Side-chain swaps in a nanobody against 4a-hydroxytetrahydrobiopterin dehydratase

The target is 4a-hydroxytetrahydrobiopterin dehydratase from Plasmodiidae: MKLFDKTKINSLIPSWNYKVKPDCYNYIQRKVKFPTFNEACTFLNKLFEENKKLDHHCKYISDYNKIKIKIYTHSSKDVTEKDIQLAQIIDDILKCHNHQIIDKNQK

The starting binder is a nanobody of 117 residues: QWQLVESGGGLVQAGGSLRLSCTASGFTVSNALTGWYRQTAGNEREWVAFILIYGRKNYADSVKGRFTISRDNAKNTVYLQMNSLKPEDTAVYYCAAQSFKRDDPSWGQGTPVTVSS

Predicted complex (target, then binder):
Amino acid sequence: MKLFDKTKINSLIPSWNYKVKPDCYNYIQRKVKFPTFNEACTFLNKLFEENKKLDHHCKYISDYNKIKIKIYTHSSKDVTEKDIQLAQIIDDILKCHNHQIIDKNQK
Amino acid sequence: QWQLVESGGGLVQAGGSLRLSCTASGFTVSNALTGWYRQTAGNEREWVAFILIYGRKNYADSVKGRFTISRDNAKNTVYLQMNSLKPEDTAVYYCAAQSFKRDDPSWGQGTPVTVSS
């Protein structure tokens, strides 16, 4: 049973993109650019502490001051409620920075 | 084991209010992803509201401005305050809780709500 379709996902986490990977899995992704490498590192440390505390898997790619975060539920090969809630937690961590994060959502 | 018991359902006239309670045992509600869902006969469950571990609240568009989710950590209880009820809100209401460690939520047995015209 799929409780959250693309429209609902876009409404709940508008800074994230819902991606379909046919014959593989569907996921949500957010790309973030920080003003400095140091601030990207600070965010990654906070993200790792949350991942340890929540015991949730996510995949990230770090390219200097740019971070890409990819989330899905492996057993479902799709996005479930816990992924949406994790995405909102990550968004809240990002909002705690007073420096402007250059957020470029790519489709 | 994680257990959830809903209460507070019943019959109410349109425009009225009800408060649903979901009391948890076996875990602390502030450490879990908790939410409310509802189901009418012959339909799939639909999401109503959820509250994040850190307190952020989200609502389905059909209930925004009328329903409020809240949490009382001392009573280990999650609430759904339902105001301005409509006949369309008639359903069995379920609470659910999940940790990020598991793929499957734990569900309560449900509490029926009937809103008459």
């Amino acid at each position: 049973m799929k409780l959250f379709d693309k429209t609902k996902i876009n409404s709940l986490i508008p800074s994230w993109n819902y991606k379909v990977k046919p014959d593989c899995y569907n996921y949500i992704q957010r790309k973030v650019k920080f003003p400095t490498f140091n601030e990207a590192c600070t965010f990654l440390n906070k993200l790792f502490e949350e991942n340890k505390k929540l015991d949730h898997h996510c995949k990230y790619i770090s390219d200097y001051n740019k971070i890409k975060i990819k989330i899905y539920t492996h057993s479902s090969k799709d996005v479930t409620e816990k992924d949406i809630q994790l995405a909102q937690i990550i968004d809240d961590i990002l909002k705690c920075h007073n420096h402007q994060i250059i957020d470029k959502n790519q489709k | 084991q994680w257990q959830l018991v809903e209460s507070g359902g019943g019959l109410v006239q349109a425009g009225g209010s009800l408060r649903l309670s979901c009391t948890a045992s076996g875990f602390t509600v502030s450490n879990a992803l908790t939410g409310w869902y509802r189901q009418t006969a012959g339909n799939e469950r639909e999401w109503v509201a959820f509250i994040l571990i850190y307190g952020r609240k989200n609502y389905a568009d059909s209930v925004k401005g009328r329903f409020t989710i809240s949490r009382d950590n001392a009573k280990n209880t999650v609430y759904l305050q339902m105001n301005s009820l409509k006949p369309e809100d008639t359903a069995v209401y379920y609470c659910a809780a999940q940790s990020f460690k598991r793929d499957d939520p734990s569900w309560g047995q449900g509490t029926p709500v009937t809103v008459s015209s």

Residues are numbered sequentially along each chain, not by an antibody scheme. Nothing here has been assayed: all structures and effects on binding are a model's predictions.

The site is largely helical. The target's stretch from Glu81 to Asp92 lies against the binder's CDR loops, while its Met1, Leu3, Phe4 and Leu12 offer a nonpolar surface to the framework and CDR2. Target residues from Glu50 to His56 meet CDR2 and CDR3. Each mutant is made from the best design so far, called the template, and is compared with it.

1. Would F50L+R56K+N58D help or hurt the interaction with the target? It is predicted to hurt badly. In the template's CDR2, Phe50 rests against the target's Phe4, Glu81 and Gln85, Arg56 forms a salt bridge with target Asp92, and Asn58 hydrogen-bonds to target Gln88. The mutant cannot be placed reliably, so its contacts are unknown. Leucine offers less surface than the ring and aspartate lacks the amide's hydrogen-bond donor, but no single swap can be blamed. The template stays.

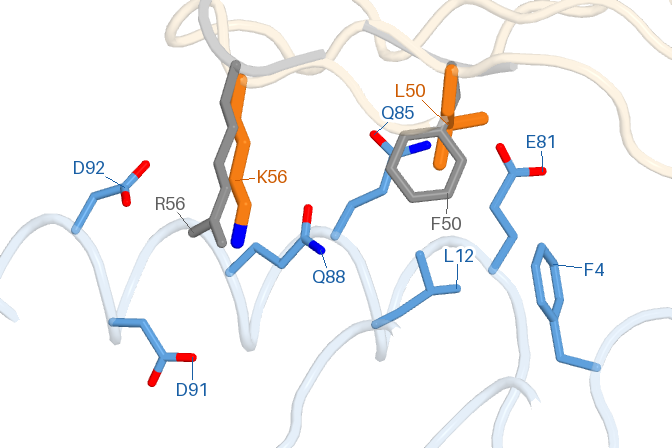
F50L and R56K are laid onto the template's pose near target Phe4, Glu81, Gln85, Gln88 and Asp92, with old side chains gray, new ones orange and target residues blue. Dashes in these pictures mark polar contacts in a single prediction; the discussion ignores those that don't recur across predictions.

2. How would D103P change the binder's engagement with the target? It weakens the modelled engagement. Asp103, in the binder's CDR3, touches the target's Thr73, hydrogen-bonds to its Ser75 and pairs with the charge of its Lys82. Proline can supply neither polar interaction, and no dependable pose emerges. This template probably relies on those links, and it keeps its aspartate.

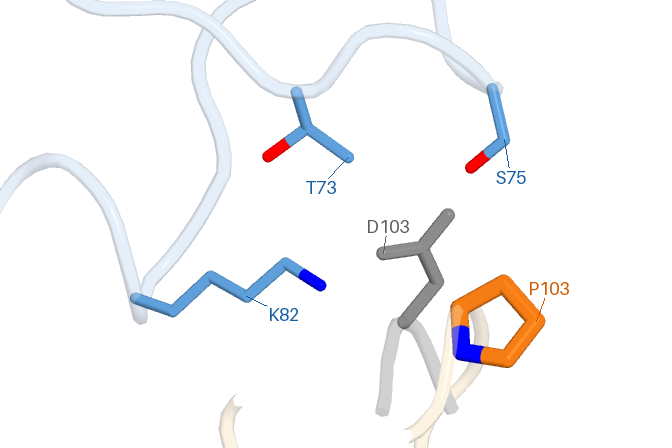
D103P is shown with target Thr73, Ser75 and Lys82.

3. Does binding rise after N58S? No, predicted binding falls. The binder's Asn58 lies against target Leu12 while hydrogen-bonding to target Gln88. Serine is also polar, but it may be too short to do both jobs. The mutant's placement is too uncertain to confirm this, and the swap is dropped.

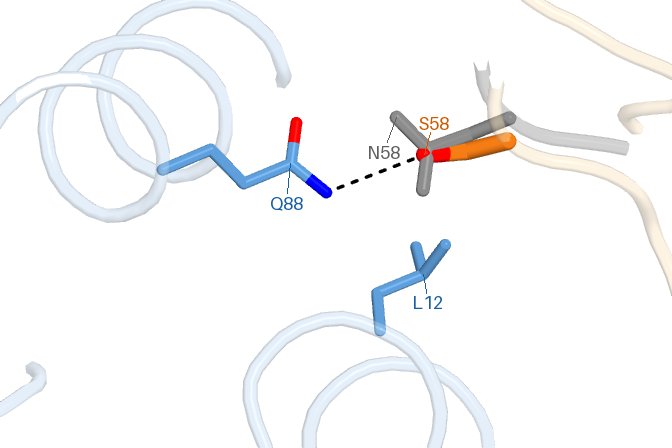
N58S is shown with target Leu12 and Gln88.

4. Is N31T+Q98L+D103P beneficial, detrimental or neutral? Strongly detrimental, by the prediction. The binder's Asn31, in CDR1, has no steady contact, whereas its CDR3 residues Gln98 and Asp103 both meet target Lys82. Making both partners of that lysine nonpolar could explain a larger loss than with D103P alone. However, the mutant has no trustworthy pose, and a role for N31T cannot be excluded. The template is unchanged.

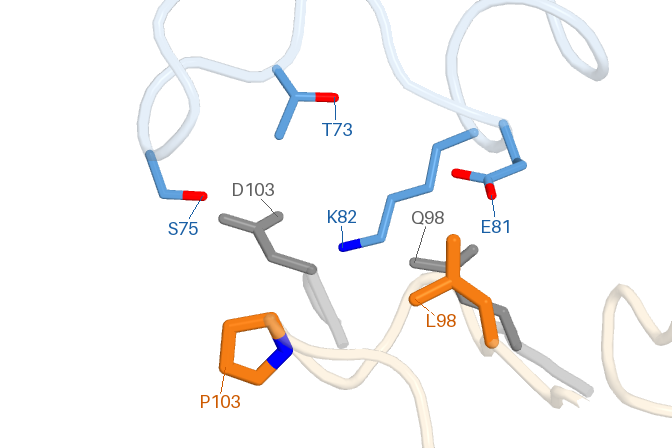
D103P and Q98L are shown with target Thr73, Ser75, Glu81 and Lys82.

5. Compared with the template, does the N58H version bind better? No, computed binding declines sharply. Histidine puts a bulkier ring where the binder's Asn58 meets target Leu12 and Gln88, and the model settles on no clear arrangement. Since a smaller and a larger polar residue both lose, the spot seems to suit asparagine's particular length and hydrogen-bonding geometry. Asn58 stays.

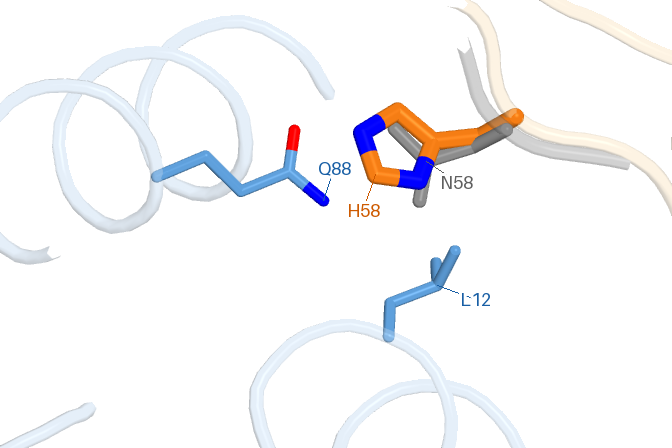
N58H is shown beside target Leu12 and Gln88.

6. Does F50Y+R102D+D103L give a stronger binder, a weaker binder or no change? A much weaker binder is predicted, and it is set aside. The binder's Phe50 gains a hydroxyl near target Phe4 and Glu81. Its Arg102, which has a backbone hydrogen bond with target Lys82, reverses charge, and its Asp103 loses the carboxylate that pairs with the same lysine. Any of these could be costly, and there is no reliable structure to help separate them.

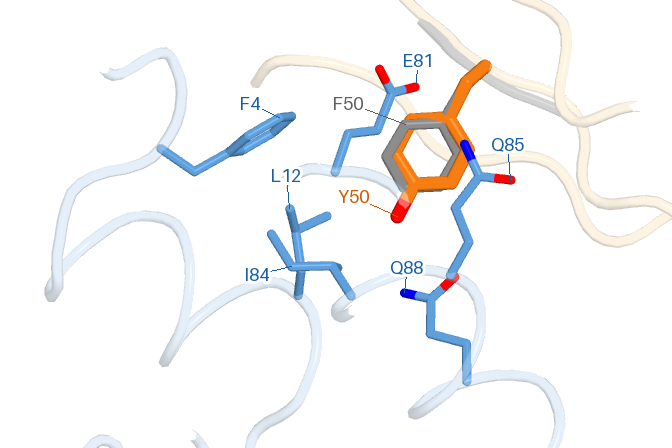
F50Y is laid onto the template's pose among target Phe4, Leu12, Glu81, Ile84, Gln85 and Gln88.

7. Would L52T+R56K+Q98H help or hurt the interaction? It is predicted to help. In the binder's CDR2, the smaller Thr52 keeps leucine's contact with target Gln85 but lets go of Gln88. Binder Lys56 still touches target Gln88, giving up both arginine's salt bridge to target Asp92 and its closeness to the like-charged target Lys95. In CDR3, His98 reaches target Glu81 as well as Lys82.

Nearby, binder Tyr37 now leans on target Glu81, binder Phe50 meets target Ile84, and binder Ile53 gains a backbone hydrogen bond with target Gln85. CDR3 loses contact with the target's Leu86 and Thr73. A better seat on the helix may outweigh these losses, though the credit belongs to the set. This mutant becomes the template.

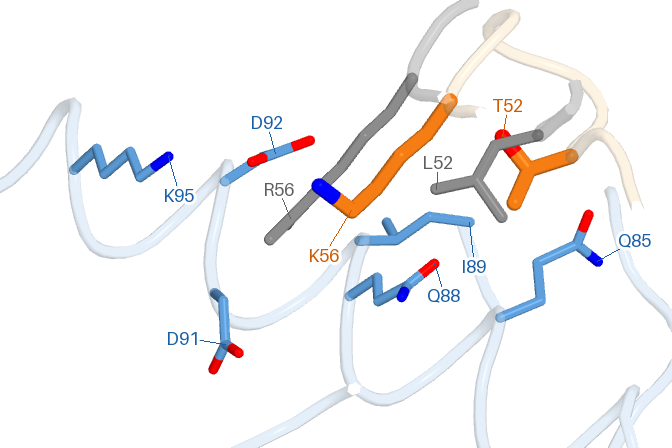
R56K and L52T are shown with target Gln85, Gln88, Ile89, Asp91, Asp92 and Lys95.

8. How would L33K change engagement with the target? It greatly weakens the predicted engagement. The binder's Leu33, in CDR1, sits against target Glu81 and Gln85. A lysine might seem a natural partner for the glutamate, yet the mutant finds no convincing pose. Burying a charge close to target Lys82 plausibly costs more than any pairing returns. Leu33 is kept.

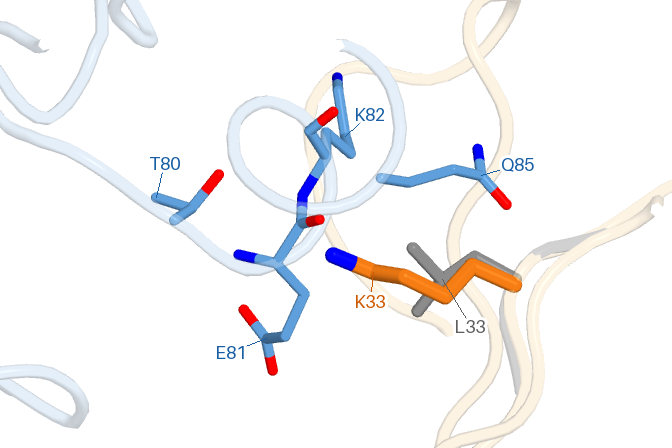
L33K is laid onto the template's pose near target Thr80, Glu81, Lys82 and Gln85.

9. Does binding rise after Y59W? No, computed binding stays about flat. Tyr59, in the binder's CDR2, only grazes target Leu12, and tryptophan makes no lasting contact. The larger ring apparently has nothing to bury itself against, so the template stands.

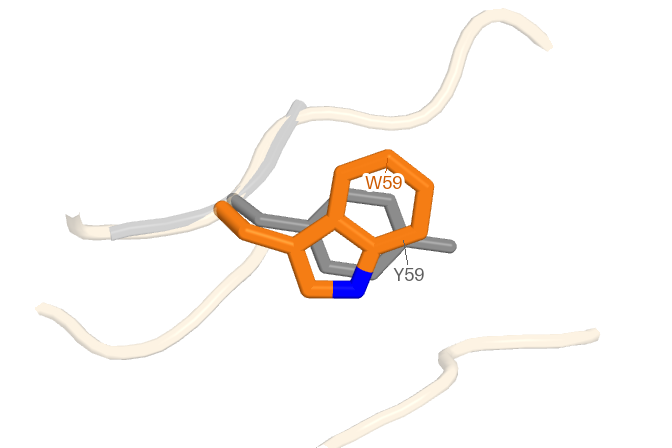
Y59W is shown with no target residue close enough to be drawn.

10. Is T52L beneficial, detrimental or neutral? Detrimental, according to the model. Either residue at binder position 52 touches target Gln85. With leucine restored, however, binder Tyr37 stops leaning on target Glu81 and binder Phe50 leaves target Ile84, undoing gains seen in mutant 7. This reversal isolates a contribution from Thr52, whose smaller size probably lets its neighbors settle against the helix. Threonine stays.

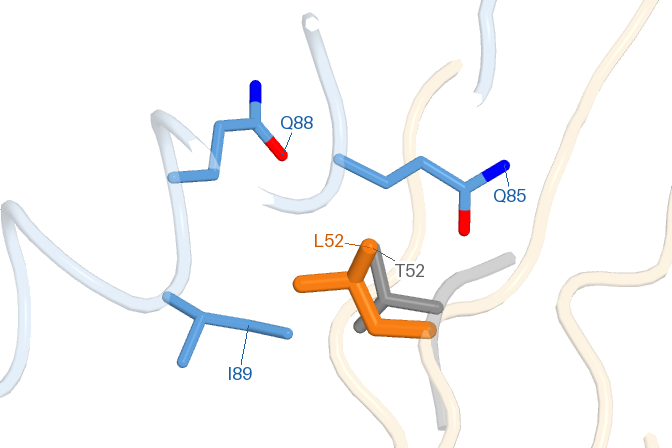
T52L is shown with target Gln85, Gln88 and Ile89.

11. Does the Y54F version improve on the template's binding? No, predicted binding declines. Tyr54, in the binder's CDR2, hydrogen-bonds to the target's Glu50 and Lys53 and rests on its Ile89. Without the hydroxyl, the ring lies against target Ile89, Asp92 and Ile93, and the pose shifts. Binder Leu33 and Phe50 change partners, and binder Ile53 loses its backbone bond with target Gln85. The hydroxyl appears to help anchor the loop, and the swap is rejected.

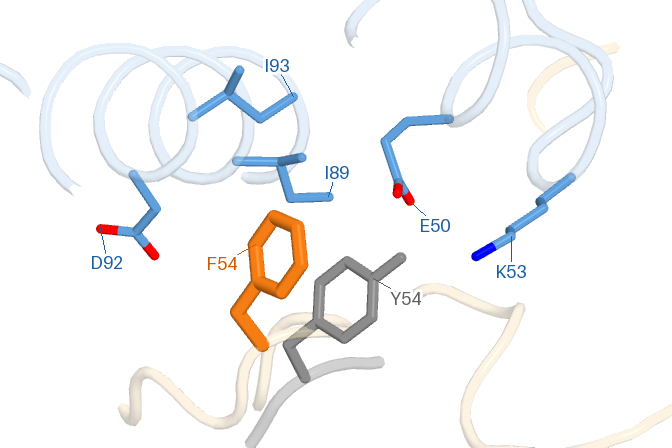
Y54F is shown with target Glu50, Lys53, Ile89, Asp92 and Ile93.

12. Does T52Q+I53Q+N58H make a stronger binder, a weaker one or no difference? A far weaker one is expected. In the template's CDR2, Thr52 and Ile53 engage target Gln85, Ile53 also covers target Leu54, and Asn58 bonds to target Gln88. The mutant has no well-defined pose. Its loss fits the earlier costs of N58H and of a larger residue at 52, although each swap's share is unknown. None is carried forward.

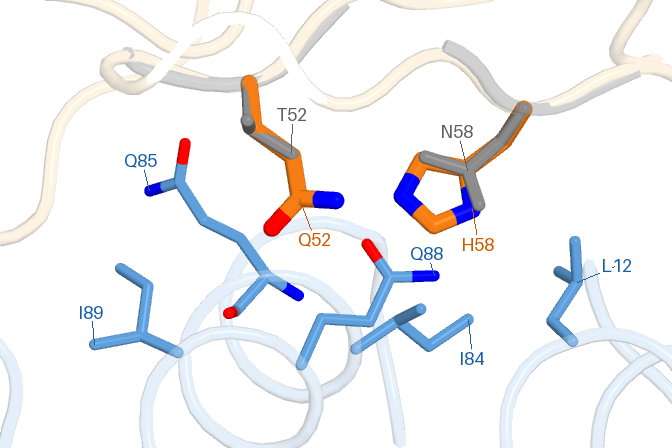
N58H and T52Q are laid onto the template's pose near target Leu12, Ile84, Gln85, Gln88 and Ile89.

13. How would D103P change the present template's engagement? It strengthens the modelled engagement. The binder gives up Asp103's hydrogen bond to target Ser75 and salt bridge to target Lys82, and Pro103 merely brushes those residues. In exchange, binder Ser99 gains a backbone hydrogen bond with target Lys82, and binder Phe100 reaches target Asp55.

Proline restricts the backbone and may favor a useful CDR3 shape. The same swap loses in mutant 2, and the two backgrounds differ only by L52T+R56K+Q98H, so its value depends on something in that set. Perhaps the altered seat on the helix makes the salt bridge dispensable. Pro103 enters the template.

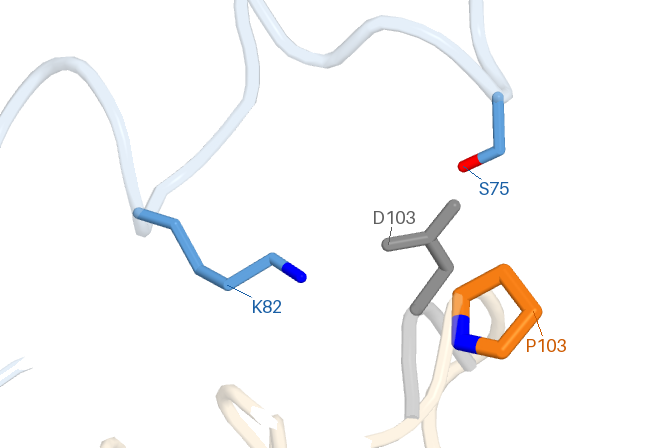
D103P is shown beside target Ser75 and Lys82.

14. Does binding rise after S99R? Yes, it is predicted to rise. The binder's Arg99 has no steady target contact, and Ser99's backbone bond with target Lys82 disappears. The gains lie elsewhere: binder Leu33 touches target Lys82, and binder Lys101 forms a backbone hydrogen bond with target Asp55. An indirect effect on CDR3's shape is possible, but arginine's own contacts do not explain the result. The swap is carried forward.

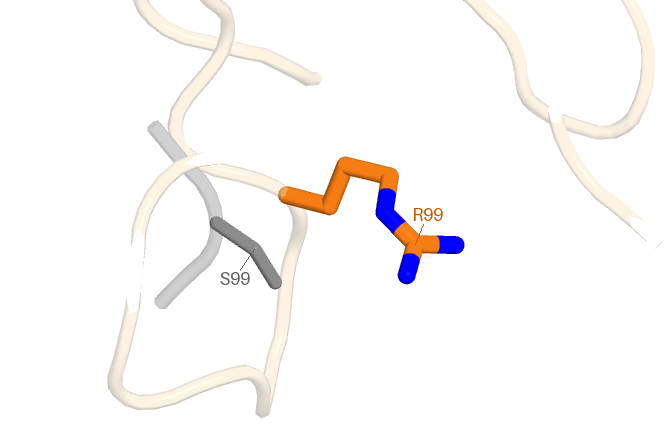
S99R is shown with no target residue near enough to be drawn.

15. Is K101Y beneficial, detrimental or neutral? Detrimental, in the prediction. Tyr101, in the binder's CDR3, keeps lysine's backbone bond with target Asp55 and also lies against that residue. The added contact evidently does not pay, perhaps because a positive charge suits the aspartate's surroundings better than a ring does, even without a salt bridge. Lys101 remains.

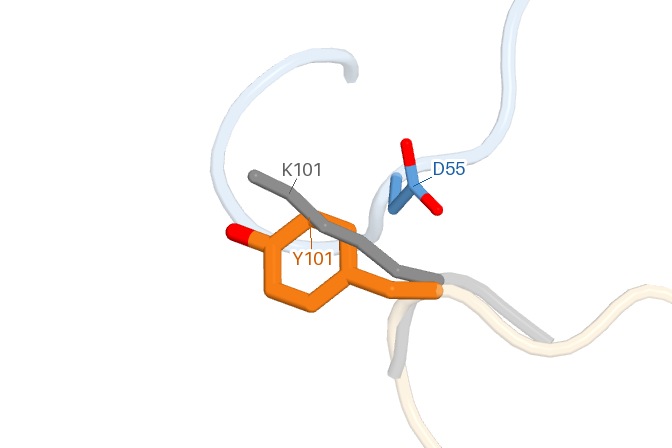
K101Y is shown with target Asp55.

16. Does the I53V version bind better than the template? No, computed binding is about on a par. Valine keeps the backbone hydrogen bond with target Gln85 but loses isoleucine's packing against target Leu54 and Gln85. Elsewhere, binder Asp61 gains a hydrogen bond to target Ser11. Either that compensates or the extra carbon matters little. The template keeps Ile53.

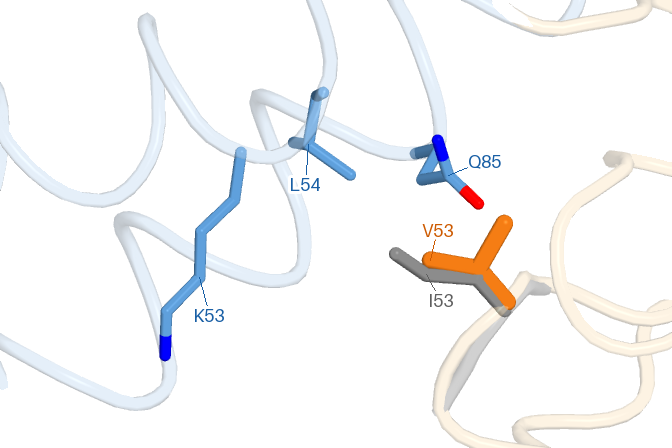
I53V is shown with target Lys53, Leu54 and Gln85.

17. Does F100R give a stronger binder, a weaker binder or no change? Essentially no change is predicted. The binder's Phe100 lies on target Leu54 and Asp55, whereas arginine hydrogen-bonds to the backbone of target Lys52 and Lys53. Carbonyls at the end of a helix are good partners for arginine, so polar bonds seem to replace the packing at roughly equal value. Phe100 is retained.

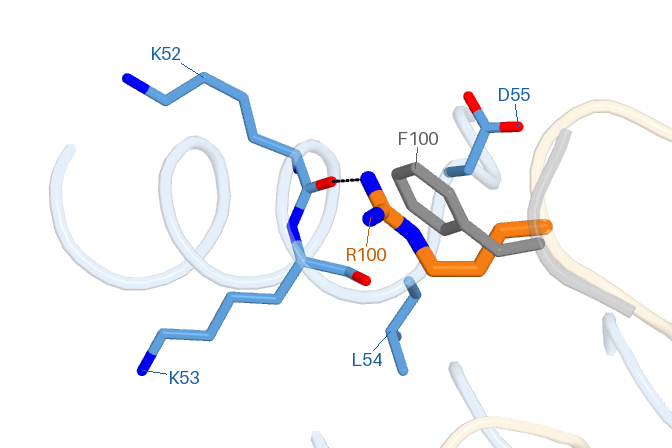
F100R is shown with target Lys52, Lys53, Leu54 and Asp55.

18. Would Y54F help or hurt on the present template? It is predicted to hurt. The binder's ring still touches target Ile89 but loses its hydrogen bonds and packing with target Glu50 and Lys53. Binder Phe100 also leaves target Leu54, and a new bond from binder Asp61 to target Ser11 does not make up the difference. Losses on two templates point to the hydroxyl itself, and Tyr54 stays.

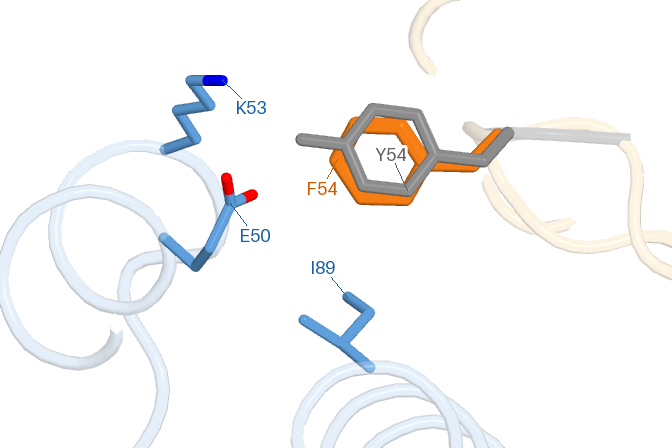
Y54F is shown beside target Glu50, Lys53 and Ile89.

Which design comes out best? It is mutant 14, which carries L52T+R56K+Q98H+S99R+D103P relative to the start. It is predicted to bind far better than the starting nanobody, and its interface is modelled with confidence.

Its sequence is: QWQLVESGGGLVQAGGSLRLSCTASGFTVSNALTGWYRQTAGNEREWVAFITIYGKKNYADSVKGRFTISRDNAKNTVYLQMNSLKPEDTAVYYCAAHRFKRPDPSWGQGTPVTVSS

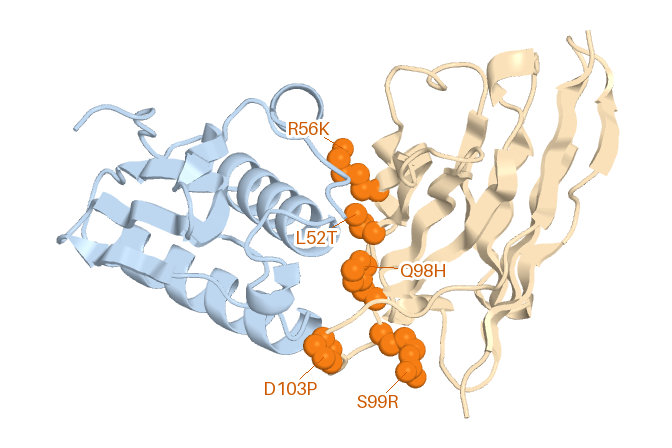
The whole final complex is shown with the target pale blue, the binder pale orange and the side chains that differ from the start as orange spheres.

What does this target want from a binder? The predictions favor a close, largely uncharged fit against the target helix from Glu81 to Ile89. The binder supplies it with nonpolar Leu33 and Phe50, a compact Thr52, and Tyr37 and His98, which both hydrogen-bond to target Glu81. Binder Lys56 rests on target Gln88, though it and His98 are supported only as part of a set. The binder's Arg45, Trp47 and Trp107, never varied, cover the target's N-terminal region.

The predictions also favor precisely placed polar groups: a tyrosine hydroxyl at binder position 54 for target Glu50 and Lys53, and an asparagine at binder position 58 for target Gln88. In CDR3 they prefer arginine to serine at 99, lysine to tyrosine at 101, and proline at 103 once L52T+R56K+Q98H is in place. The binder tolerates valine at 53, tryptophan at 59 and arginine at 100 without clear gain. The swaps predicted to be worth avoiding are lysine at 33, a bulkier residue at 52, loss of the hydroxyl at 54, and serine or histidine at 58.